# Shaping a minibinder for a bacterial ACT domain-containing protein

An arginine stands out from one of the target's helices, a positive charge right beside a patch of leucines. Nearby, a strand offers its backbone for pairing, and further strands present a mix of greasy and small polar side chains. This is our site, on a bacterial ACT domain-containing protein.

Here is the target: MSQFVLVASLQDVTGALERLLGLLRRRALPIESLSLYQADDNTLEVVLRFEDLDTPEDRVAAEVSSLYDVLSVRRPDQASCDAARELAVVKTHGDLEPALPEIVSDVLQRHSPDSMELSGTPHAIDRALAYLQEQGLITGVSRSGEMFPPGPHEIDT

And here is our starting minibinder, 65 residues long: MSDIRFEKVRVDGKDPDNKGIDILIAWIDGKLFIHLSVRDFKDFDDQDEVLDVFAEAFREARKKQ

Co-folded model of the target and the binder:
Amino acid sequence: MSQFVLVASLQDVTGALERLLGLLRRRALPIESLSLYQADDNTLEVVLRFEDLDTPEDRVAAEVSSLYDVLSVRRPDQASCDAARELAVVKTHGDLEPALPEIVSDVLQRHSPDSMELSGTPHAIDRALAYLQEQGLITGVSRSGEMFPPGPHEIDT
Amino acid sequence: MSDIRFEKVRVDGKDPDNKGIDILIAWIDGKLFIHLSVRDFKDFDDQDEVLDVFAEAFREARKKQ
């Protein structure tokens, strides 16, 4: 099982997102997840995660990059993945234990009786959420998606 | 102190064992974040339906900024 991640920077104009999603539909590219973040006033960052693609990864990146609205496409290298950060807001229920396990507390920024704010690497947040879900504590989750800083190993198109 | 608001949009499947798919939306200090929360996205009945709902969720979320 292989994963392939693309980060596309889009112009924030009417139809830009829909045209990107239209490419996925036209090429029948099954995605594993999709995240969108407003990077600045006129730019959207869209993170596309694919699994087990039959289509060559370089071809997919080239097709996404060819869209008029797409400013750049990059594939995160290891340094970018290590630097990636994510925020999550979690709605919870039930009585929270006074001492939370390290897998949760390492990413916990704040909590109240019915919510938690998490910050950390996506992997660390995934582990915290998996634990909380297994304990039956989650009623809702909102995640910002991965923010990948540009690095010396980033590949622009 | 961050100003955080969030919503969820659910896409239900038709299969009795359907895992369902959530689209999670946050406004963090006025900036919009949207995440498609999937366990088995590729097992859902129709990816195009989920993507259409995602696009609509984005348009609706923009109105609330």

Every structure and binding effect we discuss is computed, and none is measured.

At the start, the binder's third strand pairs its L32, I34 and L36 with the backbone of target Q38, L36 and L34. Its helix lays L51, F54 and F58 against the leucines, while its D48 and D52 meet that arginine, target R25. Each round makes substitutions in the baseline, the best binder so far.

## Round 1

L32I + Q65K is predicted to bind worse than the start. Isoleucine keeps the backbone pairing with target Q38 but loses leucine's packing against it. At the binder's tip, lysine gives up a hydrogen bond to the same glutamine. Both substitutions loosen the hold on Q38, so either could be responsible.

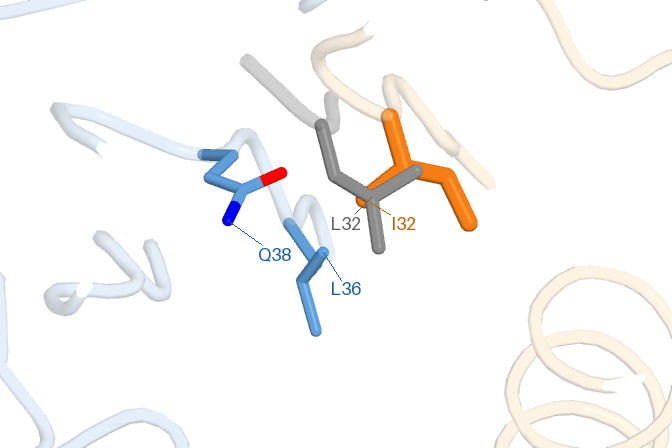
L32I beside target L36 and Q38, with the old side chain gray, the new one orange and target residues blue. Each close-up shows one of several predicted models, with close polar atoms joined by dashes; the text counts only contacts that most of the models share.

## Round 2

M1L + L32Y + F33N is inferior by the score. On the pairing strand, the tyrosine adds a hydrogen bond to target D12 and packing with target L36 and L44. The asparagine still meets target Y37, and the binder's first residue hardly participates. The contacts give no clear explanation, though replacing an aromatic ring with a small polar amide may be costly.

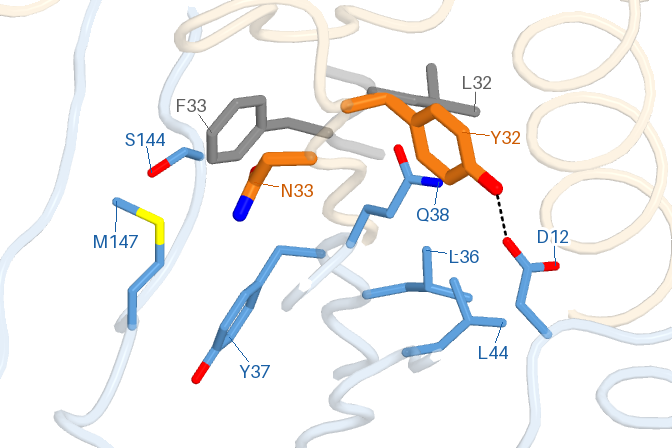
L32Y and F33N among target D12, Y37, Q38 and L44.

## Round 3

With F6W + I34A + K42E, predicted binding is far worse. The variant cannot be placed reliably, so we have only the old contacts: binder F6 rests on target V89, I34 pairs with target L36, and K42 has no lasting partner. Tryptophan might crowd its spot, or alanine might weaken the pairing strand.

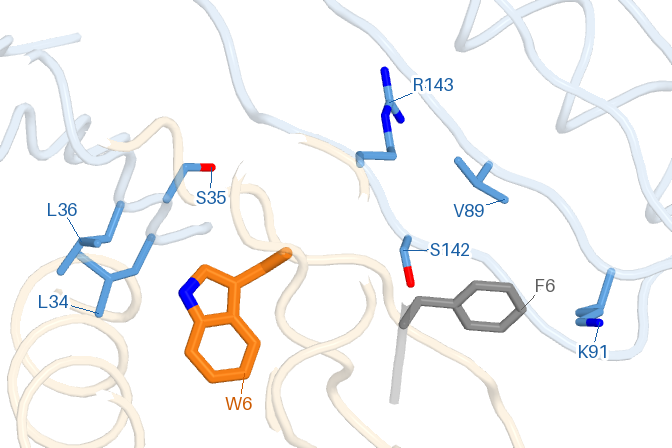
F6W near target V89, K91 and S142, with the variant laid onto the baseline's pose.

## Round 4

V9I + F33Y + D40E is predicted to bind worse. Binder positions 9 and 40 have no steady contact before or after. The tyrosine stays against target Y37 and also reaches M147, while binder A55 leaves target E18. Nothing here clearly accounts for the decline.

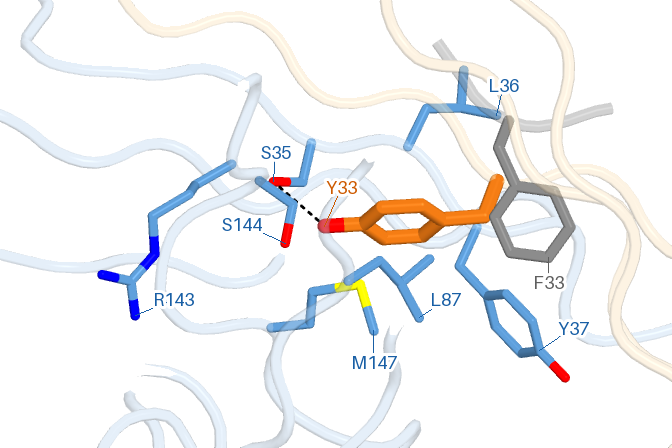
F33Y beside target Y37, S144 and M147.

## Round 5

L36Q + V38L + R62F is far inferior by the score. Glutamine preserves the backbone pairing with target L34 but loses the hydrophobic packing. In the following loop, the new leucine meets target I31 and pairs with E32. On the helix, phenylalanine trades a salt bridge to target D12 for contact with Q38. The losses seem to outweigh the gains, although we cannot apportion them.

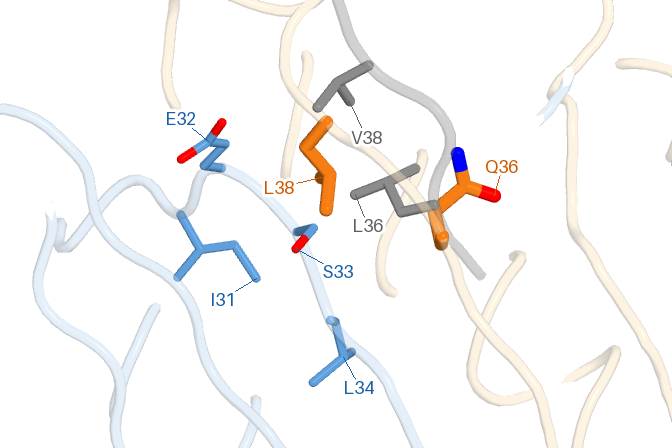
V38L and L36Q along target I31, E32 and L34.

## Round 6

R62I + Q65W is predicted to bind far worse. Isoleucine cannot replace the salt bridge to target D12, and tryptophan only grazes target Q38, where glutamine makes a hydrogen bond. Two large declines now share the loss of binder R62, suggesting that its charge matters.

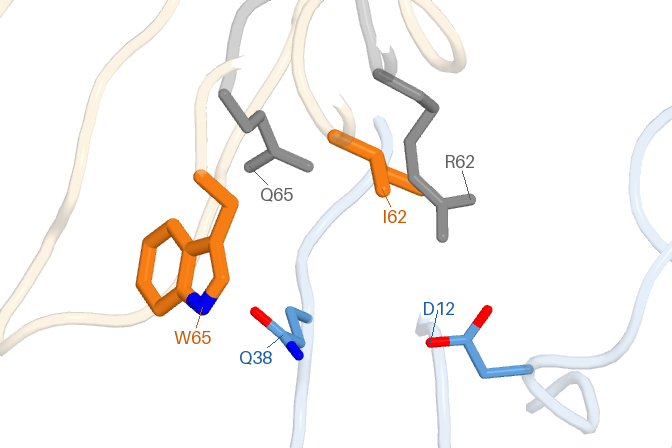
R62I and Q65W near target D12 and Q38.

## Round 7

F6Q + L36M + F58A scores about the same, so we keep the starting design. Glutamine lies against target V89 and S142. Methionine preserves the packing on target L34, as a flexible hydrophobic side chain can. The surprise is alanine, which gives up the ring's packing with target L17, L36 and L44. Either that ring is dispensable or the other substitutions compensate.

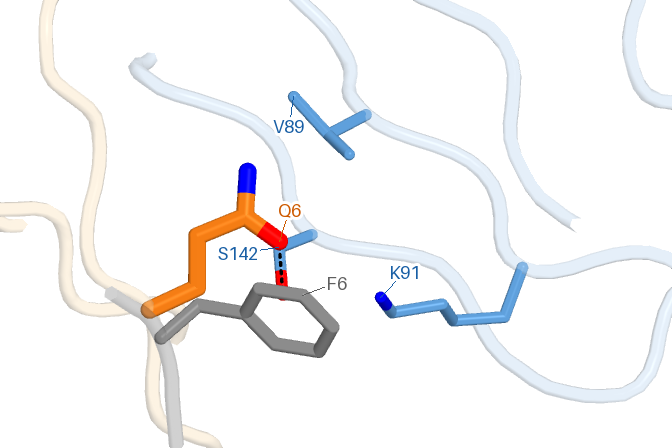
F6Q beside target V89, K91 and S142.

## Round 8

L24P + A26L is predicted to bind better, and becomes the baseline. Both positions lie on the binder's second strand. Proline settles against target S142, which the old leucine only brushes. At position 26, alanine has no steady partner, whereas leucine reaches target L87, V89 and S144. Covering this partly hydrophobic surface plausibly helps, but the credit belongs to the pair.

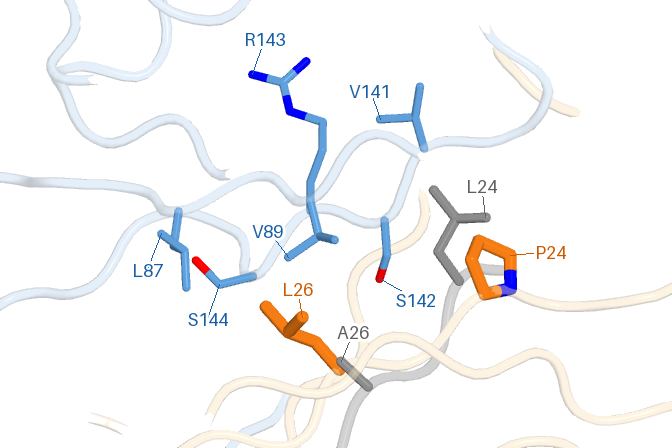
A26L and L24P with target L87, V89, S142 and S144.

## Round 9

Against this new baseline, H35V + V38W is inferior by the score. Histidine hydrogen-bonds to target S35 and lies against R143 and G145; valine cannot make that bond and meets only S144. Tryptophan keeps the backbone pairing with target E32 but, for all its bulk, loses I31. Either loss could explain the result.

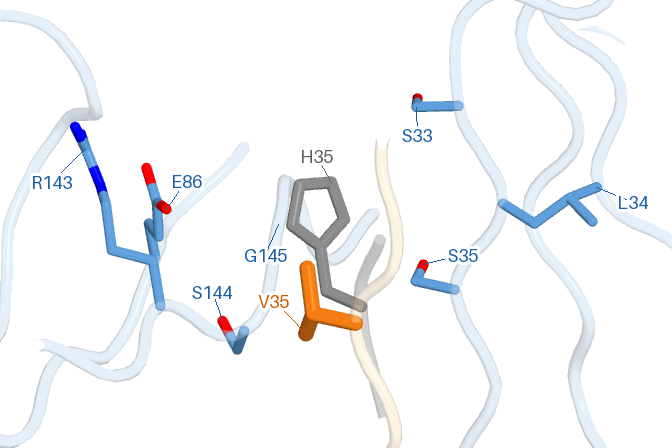
H35V among target S35, R143, S144 and G145.

## Round 10

For F6W + P24V + D52E, the prediction is worse binding. Tryptophan retains target V89 and K91 but loses V141 and S142, while valine touches S142 as proline does. Glutamate carries the same charge as aspartate, yet the salt bridge to target R25 disappears. A charge pair needs suitable geometry, and one extra carbon may spoil it.

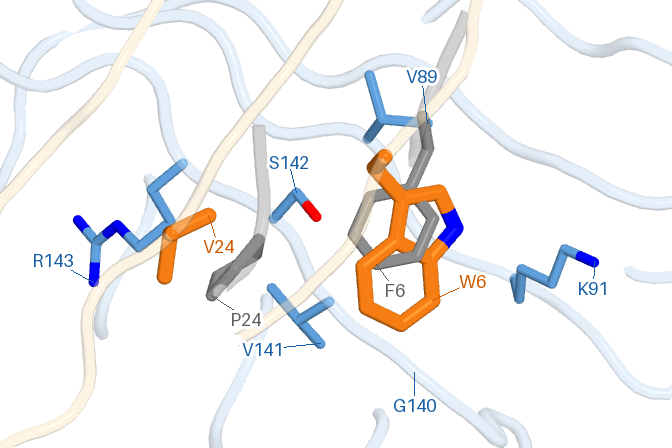
F6W and P24V near target V89, K91, V141 and S142.

## Round 11

F6I + L26A + Q47E leaves predicted binding about level and is not carried forward. Isoleucine covers target V89, V90, K91 and S142. Alanine surrenders leucine's packing, and glutamate, lacking glutamine's amide donor, loses the hydrogen bonds to the backbone of target L29 and I31. Perhaps isoleucine offsets these losses. In any case, we should hesitate to credit binder L26 alone for round 8.

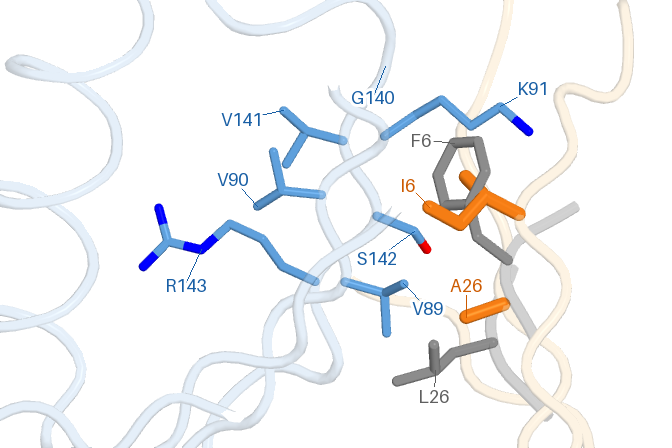
F6I and L26A near target V89, V90, K91 and S142.

## Round 12

M1F + I4M makes no real difference to the score, and the baseline stands. The binder's first residue loses only a glancing touch on target R110. On the first strand, methionine keeps isoleucine's contacts with target L87 and E117 and adds V89, with no evident benefit.

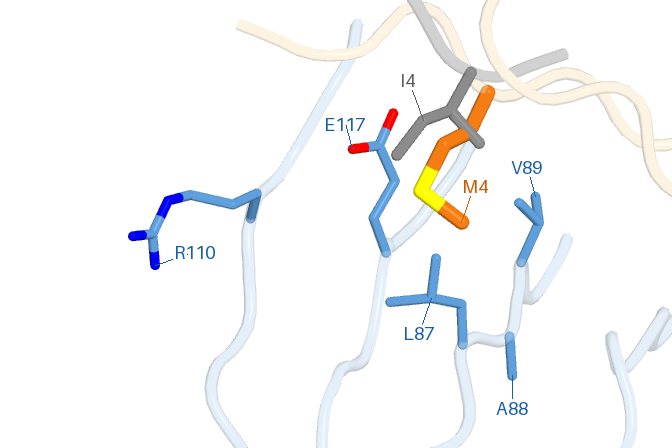
I4M beside target L87, V89 and E117.

## Round 13

F6L + K31Y + D48W is predicted to bind worse. Of phenylalanine's partners, the smaller leucine keeps only target V89. Tyrosine gains a hydrogen bond to target D41. Tryptophan spreads over target R25, A28 and L29 but sacrifices the salt bridge to R25, and neighbouring binder Q47 loses its hydrogen bonds. The new contacts apparently fail to repay those losses.

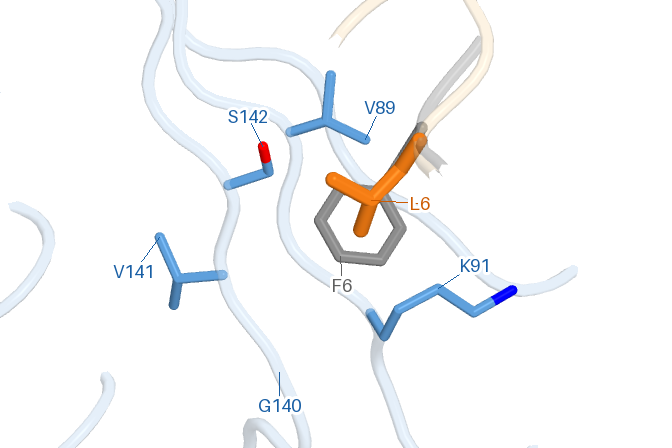
F6L near target V89, K91, V141 and S142.

## Round 14

By the score, I34E + F54S is far inferior. Glutamate loses the backbone pairing with target L36, and serine abandons the ring's seat on target L17, L34, S35 and L36. The whole binder shifts, and its P24 and L26 lose packing too. Polar side chains probably suit this hydrophobic centre poorly.

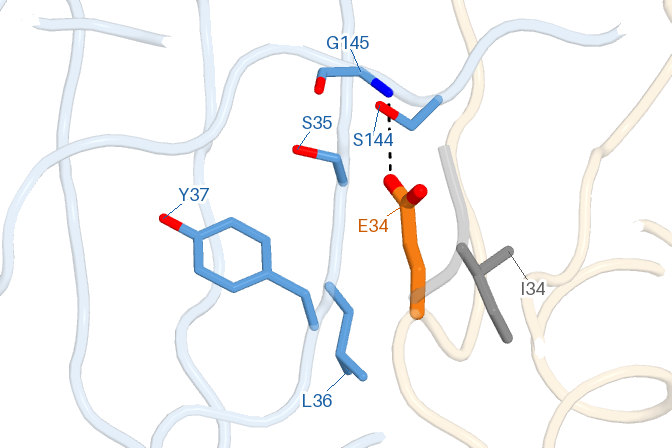
I34E near target S35, L36 and Y37.

## Round 15

D15K + F33Y + S37D is superior by the score, and all three substitutions enter the baseline. Binder position 15, in a loop, still has no steady contact. Tyrosine meets target Y37, S144 and M147, just as phenylalanine does, and position 37 still only skims target E32 and S33. The contacts do not explain the gain. F33Y also appears in the inferior variant of round 4, so its companions or the changed baseline may matter.

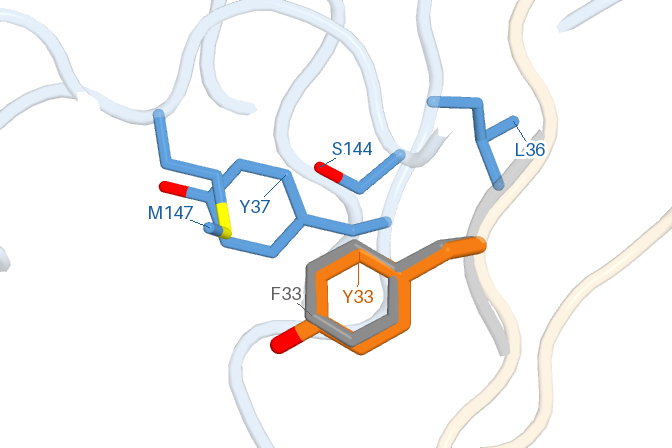
F33Y among target Y37, S144 and M147.

## Round 16

D12E + I34M + K42R is predicted to bind worse and is set aside. Neither loop position, 12 or 42, engages the target, and methionine keeps the pairing with target L36. Elsewhere, binder I4 loses target E117, and binder F6 loses target K91 and G140. Beta-branched isoleucine may brace the sheet better, though no variant tests that alone.

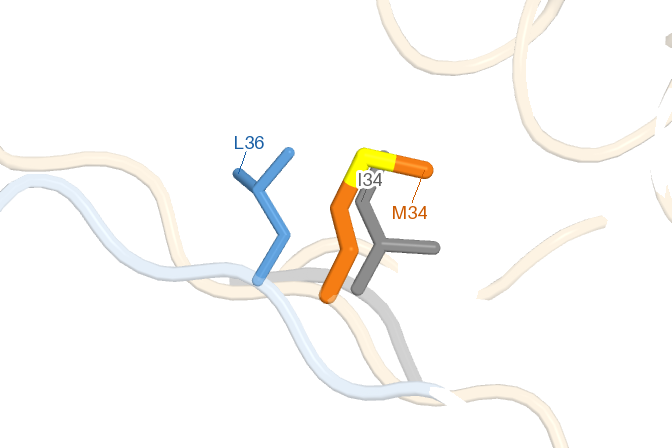
I34M beside target L36.

## What this target wants

The best design comes from round 15, carries D15K + L24P + A26L + F33Y + S37D, and is predicted to bind better than the start.

Here is its sequence: MSDIRFEKVRVDGKKPDNKGIDIPILWIDGKLYIHLDVRDFKDFDDQDEVLDVFAEAFREARKKQ

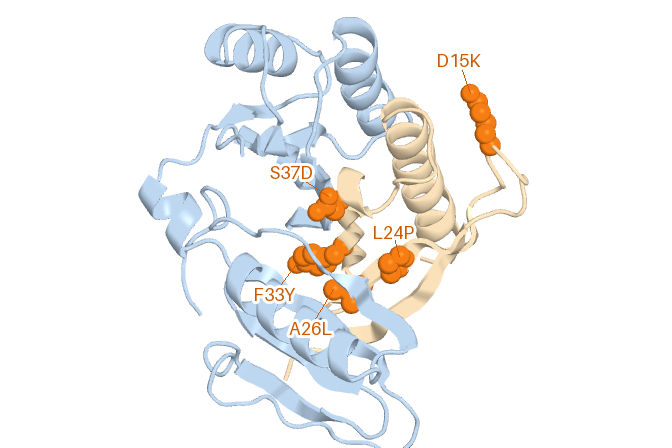
The whole final complex, with the target pale blue, the binder pale orange and side chains that differ from the start as orange spheres.

The predictions favor a binder that pairs with the target's strand through positions 32, 34, 36 and 38. They favor leucine at 32, isoleucine at 34 and leucine or methionine at 36, with an aromatic ring at 33 and a hydrogen-bonding histidine at 35. Alongside, P24 and L26 together extend the packing around target V89 and S142. Binder position 6 appears to accept phenylalanine, isoleucine or glutamine.

On the binder's helix, they favor hydrophobic L51 and F54 against the leucines, aspartates at 48 and 52 facing target R25, and arginine at 62 facing target D12, with Q65 just beyond reaching target Q38.

They argue against polar replacements at binder positions 34, 36 and 54, against tryptophan at 6, and against trading salt bridges for hydrophobic bulk. Since the substitutions always come in groups, each of these preferences remains an inference.